# Fitting an antibody Fv to an Acinetobacter DUF2237 protein

The target was a DUF2237 domain-containing protein from Acinetobacter, possibly one domain of it: MSIHPDPAINRLNVLGEPLSSCCFDPITGYFRNGFCHTATTDLGQHTVCAQMTSEFLSFSQKTGNDLITPLPEVGFPGLKPGDFWCICVTRWVEAYQEGFAPPVKVQACHQAMLSYVPLDVIMEYAV

The starting binder was an antibody Fv: VH: EVQLQQSGAELVKPGASVKLSCKASGYNFTGYQTYWVKQRPGQGPEWIGEILNFLGIPKFNEKFKSKATLTVDKSSSTAYIQLSSLTSEDSAVYYCSSKRLRKRRSLYEEYWGQGTTLTVSS VL: DVVMTQTPKFLLVSAGDRVTITCKASQSVDDLVAWYQQKPGQSPKLLIYYASNRQTGVPDRFTGSGYGTDFTFTISAVQAEDLAVYFCQQFDPFSYTFGGGTKLEIK

Here is the predicted structure of the unmutated complex.
């Protein structure tokens, strides 16, 4: 954990509350600490705690974001429908545009997601 | 009342450009996507492209990538299509459609404009 | 691009008849097919999405089915107000293509 909080990057969720955990099994997050925390070094902005669906996983594989295939060399287990994972916000938006956006755990979505997606859209995908 | 009001008919010369508008009212425009469709008489519709209203990010049918430019003005709830280097092949009715897939496919909302007739004639 | 081949191009029927329209996709599009109605002088109206889901407000006589490449749209008992052109559309990601249309006329 070499990253310190950027003063412009808080640990609040999209509701303005303390960010909740996303998932510990499989352990997710840019920092692999179970939270969708972010930092200036997180170029992908892994701020969205999404619940995997078969539709989203298939769409992601077709669009060059393969979340299904395990990558043991980097500790990525491959995801199945029902798993929660901190995904890149731009990948969520891409899926939303084509009708394949997965539901999200709103309390575990980092406030930085609001720079990409209006809150009323996020709330329609709440689990 | 939901409404998509498209701009009036256009008569233009070959080589010109034209900008057509699609103004939304009666719903929250920013939560939707805007689609543009070309339809020539006696033919099926042809998808030109789409734009995500809240980010202004367009996607295009490859056939139209160099022909069309898509933009939105969120403050006026208006989407635009600009067509360049016009030829007689661009003569058609152009439709906008506003679409939102809500709540994991459980609700689907789709509204259409009335169409704008573009005639390209020398 | 996915080509949608729609048949027939024209139907002349009597009120109460059953109408069947088919679309064949050039490659699998799963269930990502919609059916539209376009009455003369009007914009298209969505009837069916995801191959079989009826849009809100669409009468029960309109149905759709299919998966993969073969899709069917049916009007179980045609009414006079159903005079229109009908289109299938596939919306598999990155490609949105329409069928050529079926003009339905009623004697």
């Amino acid at each position: 954990m070499s990253i310190h909080p950027d003063p412009a990057i808080n640990r609040l969720n999209v509701l303005g509350e303390p960010l909740s955990s996303c998932c510990f099994d499989p352990i997710t997050g840019y920092f692999r600490n179970g939270f969708c925390h972010t930092a200036t070094t997180d170029l992908g902005q892994h701020t969205v705690c999404a619940q995997m669906t078969s539709e989203f996983l298939s769409f992601s594989q077709k669009t060059g974001n393969d979340l299904i295939t395990p990558l043991p060399e980097v500790g990525f287990p491959g995801l199945k429908p029902g798993d929660f994972w901190c995904i890149c916000v731009t990948r969520w938006v891409e899926a939303y545009q084509e009708g394949f956006a997965p539901p999200v755990k709103v309390q575990a979505c980092h406030q930085a997601m609001l720079s990409y997606v209006p809150l009323d859209v996020i709330m329609e995908y709440a689990v | 009342e939901v409404q998509l009001q498209q701009s009036g008919a256009e008569l233009v010369k070959p080589g010109a450009s034209v900008k057509l508008s699609c103004k939304a009212s009666g719903y929250n425009f920013t939560g939707y996507q805007t689609y543009w469709v070309k339809q020539r008489p006696g033919q099926g519709p042809e998808w030109i492209g789409e734009i995500l209203n809240f980010l202004g990010i367009p996607k295009f049918n490859e056939k139209f990538k160099s022909k069309a430019t898509l933009t939105v003005d969120k403050s006026s709830s208006t989407a635009y299509i600009q067509l360049s280097s016009l030829t007689s092949e661009d003569s058609a009715v152009y439709y906008c459609s506003s679409k939102r897939l809500r709540k994991r496919r459980s609700l689907y909302e789709e509204y259409w404009g009335q169409g704008t007739t573009l005639t390209v004639s020398s | 691009d996915v080509v949608m081949t729609q048949t027939p191009k024209f139907l002349l029927v009597s009120a109460g008849d059953r109408v069947t329209i088919t679309c064949k996709a050039s490659q699998s599009v799963d269930d990502l097919v919609a059916w539209y109605q376009q009455k003369p002088g009007q914009s298209p109206k969505l009837l069916i999405y995801y191959a079989s889901n009826r849009q809100t407000g669409v009468p029960d006589r309109f149905t759709g089915s299919g998966y993969g490449t073969d899709f069917t749209f049916t009007i179980s008992a045609v009414q006079a107000e159903d005079l229109a052109v009908y289109f299938c559309q596939q919306f598999d990601p990155f490609s949105y293509t329409f069928g050529g249309g079926t003009k339905l006329e009623i004697k």

The site centred on a helix carrying Tyr96, Gln97 and Glu98, followed by a loop through Gly99, Phe100 and Pro103. Nearby lay a hydrophobic patch around Val117, Pro118 and Val121, the acidic Asp120 and Glu124, and a helix bearing Phe59, Lys62 and Thr63.

All structures and binding changes here were computed by a model, not measured. Binder residues are labelled VH or VL and numbered sequentially along each chain; unlabelled residues belong to the target. Each variant was built on the running best and compared with it.

## The VH loops along the target's helices

VH Gln33→Tyr + VH Arg102→Phe had a strongly negative predicted effect. VH Gln33 had rested against Gln97 and hydrogen-bonded to its backbone, while VH Arg102 had formed a salt bridge with Glu124. The variant could not be placed reliably, so its contacts were unknown. A rigid ring may have fitted poorly beside Gln97, and phenylalanine cannot pair with a carboxylate.

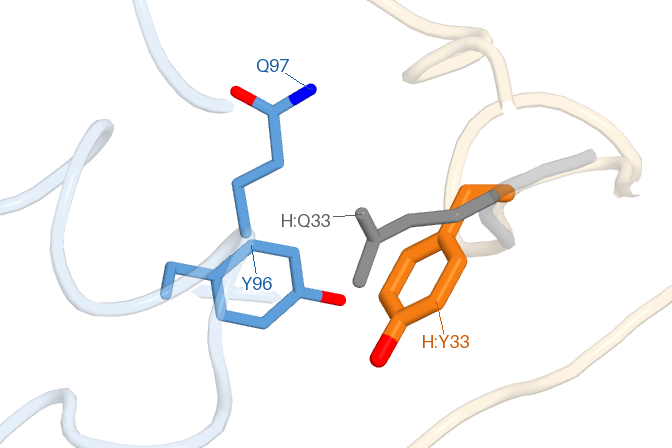
VH Gln33→Tyr near target Tyr96 and Gln97, with the old side chain gray, the new one orange and target residues blue. The close-ups each come from a single predicted structure, whose polar contacts are dashed; the text goes by what most predictions agree on, which may be fewer bonds.

With VH Phe54→Trp + VH Arg100→Asn, the modelled interface deteriorated sharply. VH Phe54 had nestled among Tyr96, Tyr116, Val117 and Pro118, and VH Arg100 had paired with Asp120 and Glu124. No trustworthy complex emerged. The larger indole might have crowded the patch, or the loss of positive charge might have been responsible.

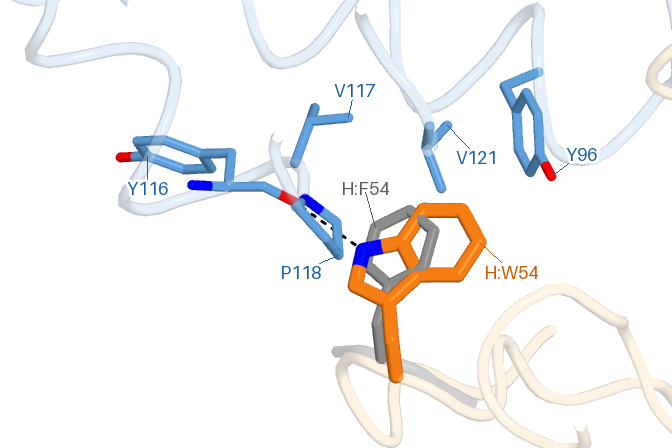
VH Phe54→Trp beside target Tyr96, Tyr116, Val117, Pro118 and Val121.

VH Arg102→Tyr + VH Arg104→Ile underperformed badly in silico. Besides the salt bridge from VH Arg102 to Glu124, the starting design had VH Arg104 lying against Pro103 and Tyr125. The new binding mode was uncertain, but stripping positive charge from CDR-H3 plausibly suited this acidic surface poorly.

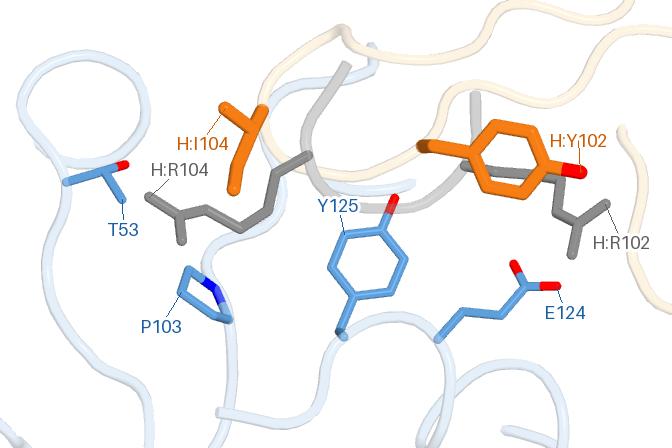
VH Arg102→Tyr + VH Arg104→Ile with target Thr53, Pro103, Glu124 and Tyr125.

VH Lys103→Gln + VH Arg104→Tyr was predicted to be damaging. VH Lys103 had only grazed Glu124, whereas VH Arg104 had leaned on Pro103 and Tyr125. This variant also made the loop less positive, though without a dependable structure neither mutation could be singled out.

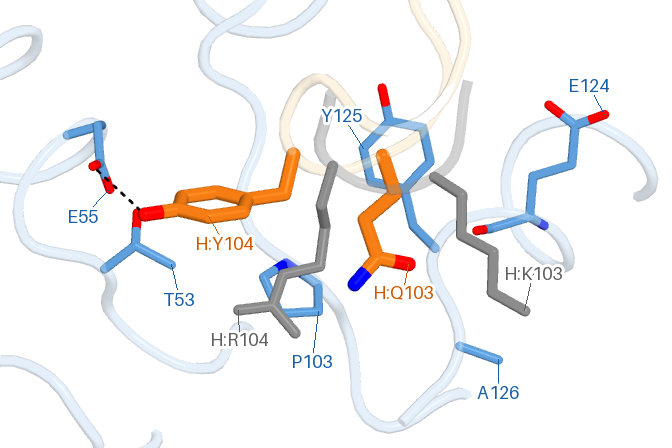
VH Lys103→Gln + VH Arg104→Tyr near target Glu55, Pro103, Glu124 and Tyr125.

The predicted effect of VH Ile51→Val + VH Leu52→Ile was negative. VH Ile51 had been marginal to Gln97, and VH Leu52 had sat against Tyr96. The model found no convincing placement. Isoleucine branches closer to the backbone than leucine, which could have altered the fit against the ring. The starting design remained the running best.

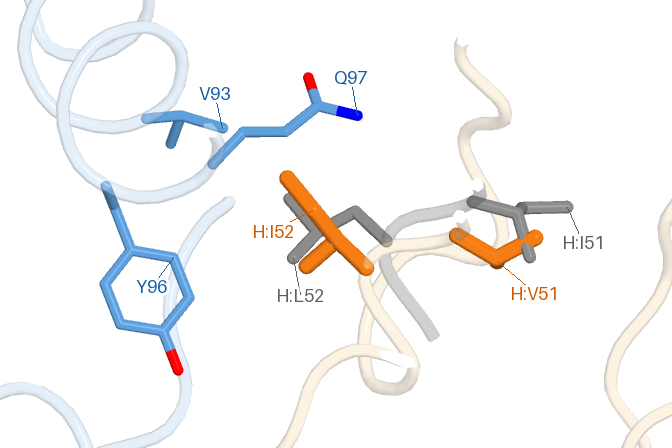
VH Ile51→Val + VH Leu52→Ile beside target Val93, Tyr96 and Gln97.

## CDR-H3 and the neighbouring loops

VH Arg100→Lys + VH Leu101→Arg outperformed the starting design in silico and became the running best. VH Lys100 kept the salt bridge to Glu124 but gave up Asp120. VH Leu101 had touched Gly99 and made a backbone hydrogen bond to Tyr125. In its place, VH Arg101 lay along Glu98 and Gly99, formed a salt bridge with Glu98, and hydrogen-bonded to the backbones of Gln97 and Glu98.

Arginine plausibly suited this spot because the end of a helix exposes carbonyl oxygens, here right beside an acidic side chain, although the mutations were not tested separately. Elsewhere, VH Phe54 reached Val121 and VL Asp30 paired with Lys62, while VH Lys59 and VH Arg102 lost their salt bridges and VH Arg104 drifted off the target.

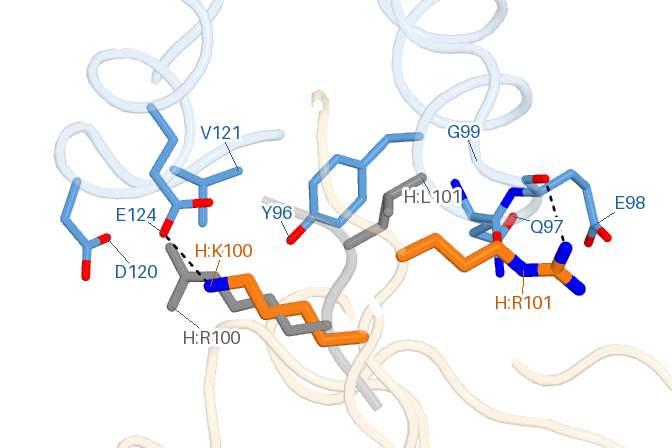
VH Arg100→Lys + VH Leu101→Arg with target Gln97, Glu98, Gly99, Asp120 and Glu124.

VH Gln33→Asn + VH Arg104→Tyr was predicted to be highly damaging. VH Asn33 lost the glutamine's hold on Gln97 and only brushed Tyr96. VH Tyr104 skimmed Pro103, where the arginine had made no lasting contact. VH Lys59 and VH Arg102 regained their salt bridges, but VH Arg101 lost its own with Glu98, along with its hydrogen bond to the Gln97 backbone. That loosening at the centre of the site may explain the drop.

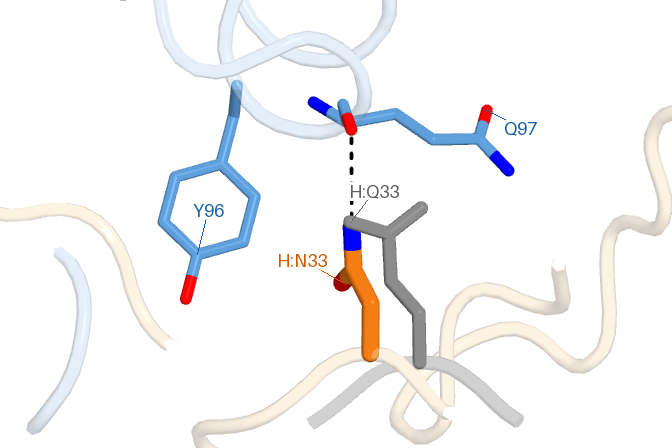
VH Gln33→Asn next to target Tyr96 and Gln97.

The modelled interface deteriorated greatly with VH Tyr35→Asp + VL Leu32→Tyr, and the complex could not be resolved with confidence. VH Tyr35 had not engaged the target consistently, while VL Leu32 had rested on Phe100. The aspartate may have disturbed support for the loops or brought unwelcome charge toward an acidic site, and the tyrosine may have been too bulky.

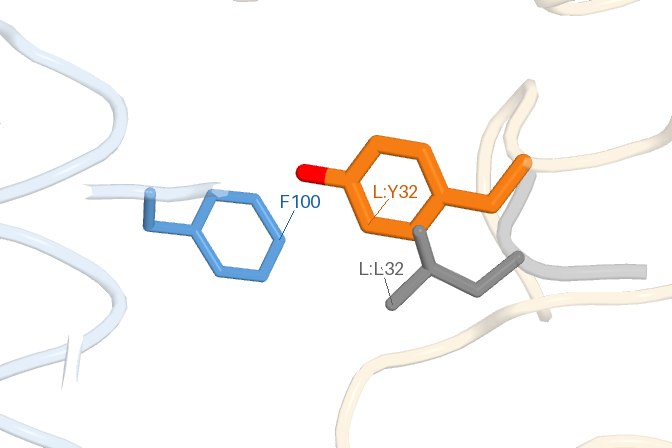
VL Leu32→Tyr beside target Phe100.

For VH Leu52→Lys + VH Phe54→Leu, the predicted effect was severely negative. VH Leu52 had covered Tyr96 and Gln97, and VH Phe54 had spanned Tyr96, Tyr116, Val117, Pro118 and Val121. The variant's placement was unreliable, but a charge beside this patch and a smaller side chain within it probably weakened the hydrophobic fit.

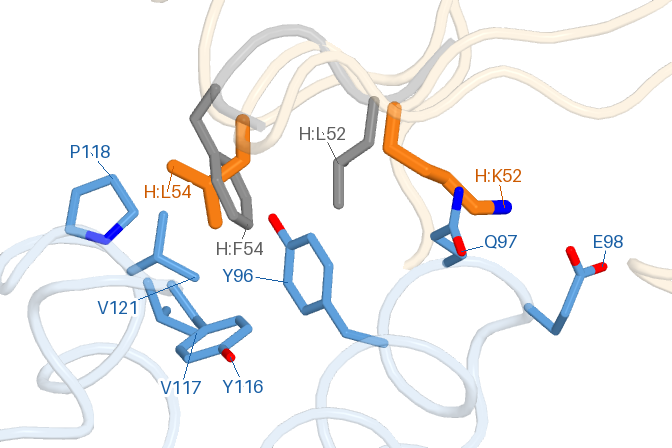
VH Leu52→Lys + VH Phe54→Leu, with the variant laid onto the earlier design's pose, near target Tyr96, Gln97, Tyr116, Val117, Pro118 and Val121.

## The rim of the interface

VH Arg104→Tyr + VH Tyr108→Trp was predicted to be advantageous and took over as the running best. Where VH Arg104 had lacked a stable partner, the tyrosine settled against Thr53 and Pro103; a flat aromatic ring is a natural match for proline. Neither residue at VH position 108 held on to the target. VH Lys59 paired with Glu98 again, and VH Arg102 found Tyr125 and the Glu124 backbone, although VH Arg101 moved off Gly99.

The same tyrosine had appeared in earlier variants that fared worse. Its value therefore seemed to depend on its companions, and an indirect contribution from VH Trp108 remained possible.

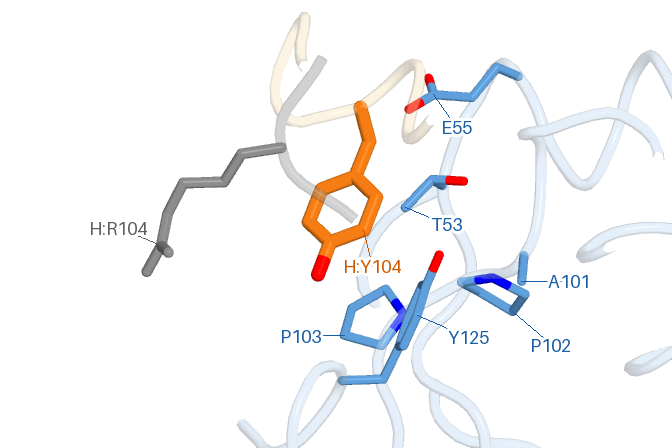
VH Arg104→Tyr, with the old binder laid onto the new pose, near target Thr53, Glu55, Pro103 and Tyr125.

VH Asn28→Phe + VL Leu32→Phe underperformed by a wide margin in silico. VH Asn28 had hydrogen-bonded to Asp120, and the phenylalanine found nothing in exchange. VL Phe32 met Phe100 as the leucine had. VH Arg101 and VH Arg102 gained backbone hydrogen bonds to Tyr125, but VH Arg101 let go of Glu98 and the Gln97 backbone. The lost polar contacts probably outweighed the gains.

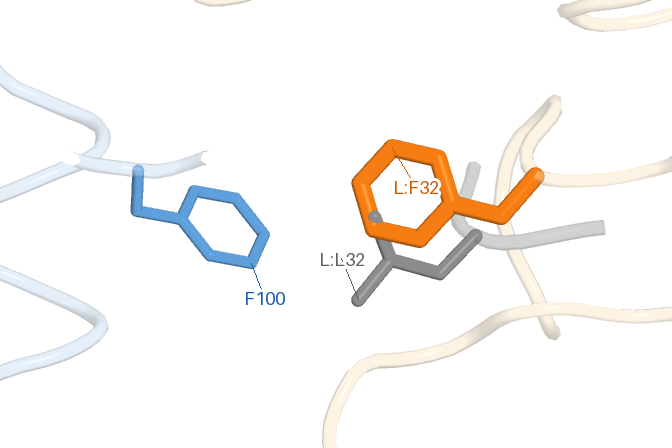
VL Leu32→Phe next to target Phe100.

VH Leu55→Asn + VH Tyr104→Asp had a negative predicted effect. VH Leu55 had by then only fleeting contact with Val93 and Tyr116, and the asparagine stayed just as loosely near Val93. VH Asp104 abandoned the tyrosine's seat on Thr53 and Pro103, and VH Arg101 again lost the Gln97 backbone. A short acidic side chain was probably a poor substitute for the ring, especially near Glu55.

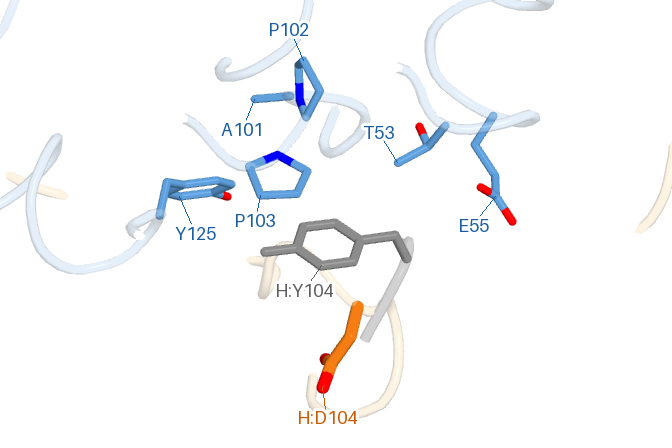
VH Tyr104→Asp with target Thr53, Glu55, Pro103 and Tyr125.

## Around target Tyr96 and Gln97

With VH Gln33→Asn + VH Ile57→Arg, the modelled interface improved, giving a new running best. This time VH Asn33 kept the hydrogen bond to the Gln97 backbone. It gave up the glutamine's broader contact with that residue, and VH Glu50 moved in against Gln97. VH Arg57, like the isoleucine, hardly reached Gln97. These contacts did not clearly explain the gain. Extra positive charge may have helped, and the asparagine's earlier showing suggested that it depended on context.

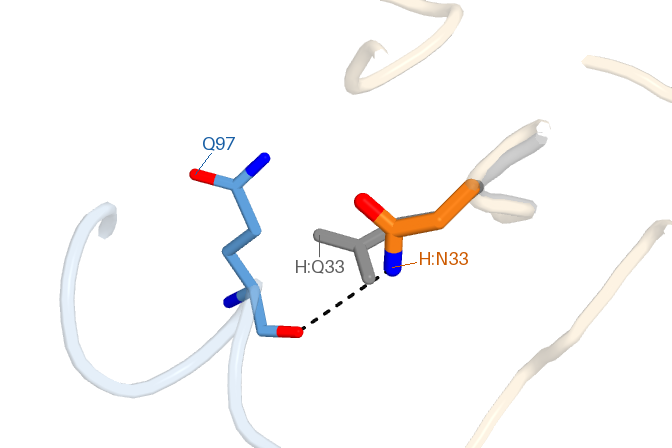
VH Gln33→Asn beside target Gln97.

VH Gly31→Thr + VL Tyr96→Lys was predicted to be tolerated, with essentially no change. VH Thr31 preserved the backbone hydrogen bond to target Tyr96 and added contact with Val121. VL Lys96 replaced the tyrosine's hydrogen bond to Glu98 with a salt bridge. Glu98 already had positive partners in VH Lys59 and VH Arg101, so another may have added little. The running best stayed as it was.

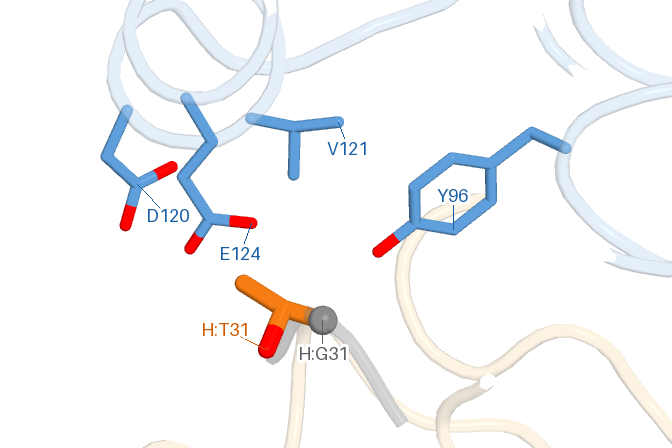
VH Gly31→Thr near target Tyr96, Asp120, Val121 and Glu124.

## The whole interface

The overall best design carried VH Gln33→Asn + VH Ile57→Arg + VH Arg100→Lys + VH Leu101→Arg + VH Arg104→Tyr + VH Tyr108→Trp, with VL unchanged. It far outperformed the start in silico, and its interface was modelled with confidence.

Its sequence was: VH: EVQLQQSGAELVKPGASVKLSCKASGYNFTGYNTYWVKQRPGQGPEWIGEILNFLGRPKFNEKFKSKATLTVDKSSSTAYIQLSSLTSEDSAVYYCSSKKRRKYRSLWEEYWGQGTTLTVSS VL: DVVMTQTPKFLLVSAGDRVTITCKASQSVDDLVAWYQQKPGQSPKLLIYYASNRQTGVPDRFTGSGYGTDFTFTISAVQAEDLAVYFCQQFDPFSYTFGGGTKLEIK

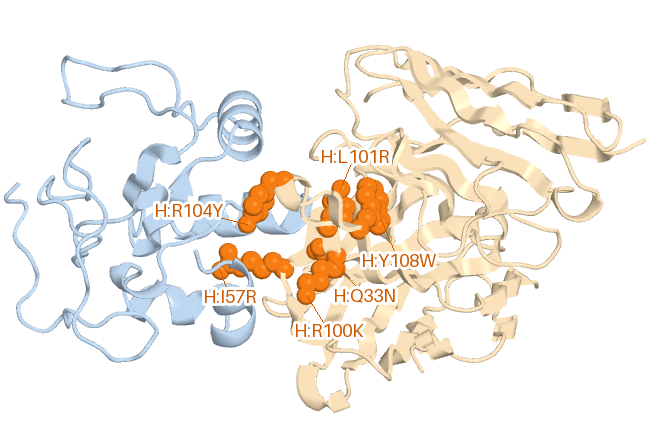
The whole final complex, with the target pale blue, the binder pale orange and side chains that differ from the start as orange spheres.

## What this target wants

The predictions favored a positively charged CDR-H3 anchored at Gln97 and Glu98. VH Arg101 bound the Glu98 side chain and the Gln97 backbone, and every variant seen to lose that backbone bond fared worse. VH Lys59 and VL Tyr96 also engaged Glu98, while an amide at VH position 33 reached the Gln97 backbone. Along the acidic flank, VH Lys100 and VH Arg102 held Glu124, and VH Asn28 hydrogen-bonded to Asp120.

Around this polar centre, the model preferred well-fitted nonpolar surfaces: VH Leu52 on Tyr96, VH Phe54 in the patch formed by Tyr96, Val117, Pro118 and Val121, and VL Leu32 on Phe100. VL Pro93 and VL Phe94 covered Phe59 and Thr63. Tyrosine at VH position 104 suited Thr53 and Pro103, given favorable companions.

The predictions disfavored variants that removed positive charge from VH positions 100, 102 or 103, reshaped VH Leu52 or VH Phe54, placed aromatic rings at VH positions 28 and 33 or VL position 32, or introduced aspartate at VH positions 35 or 104. Because the mutations all came in pairs, these preferences describe combinations more securely than single residues.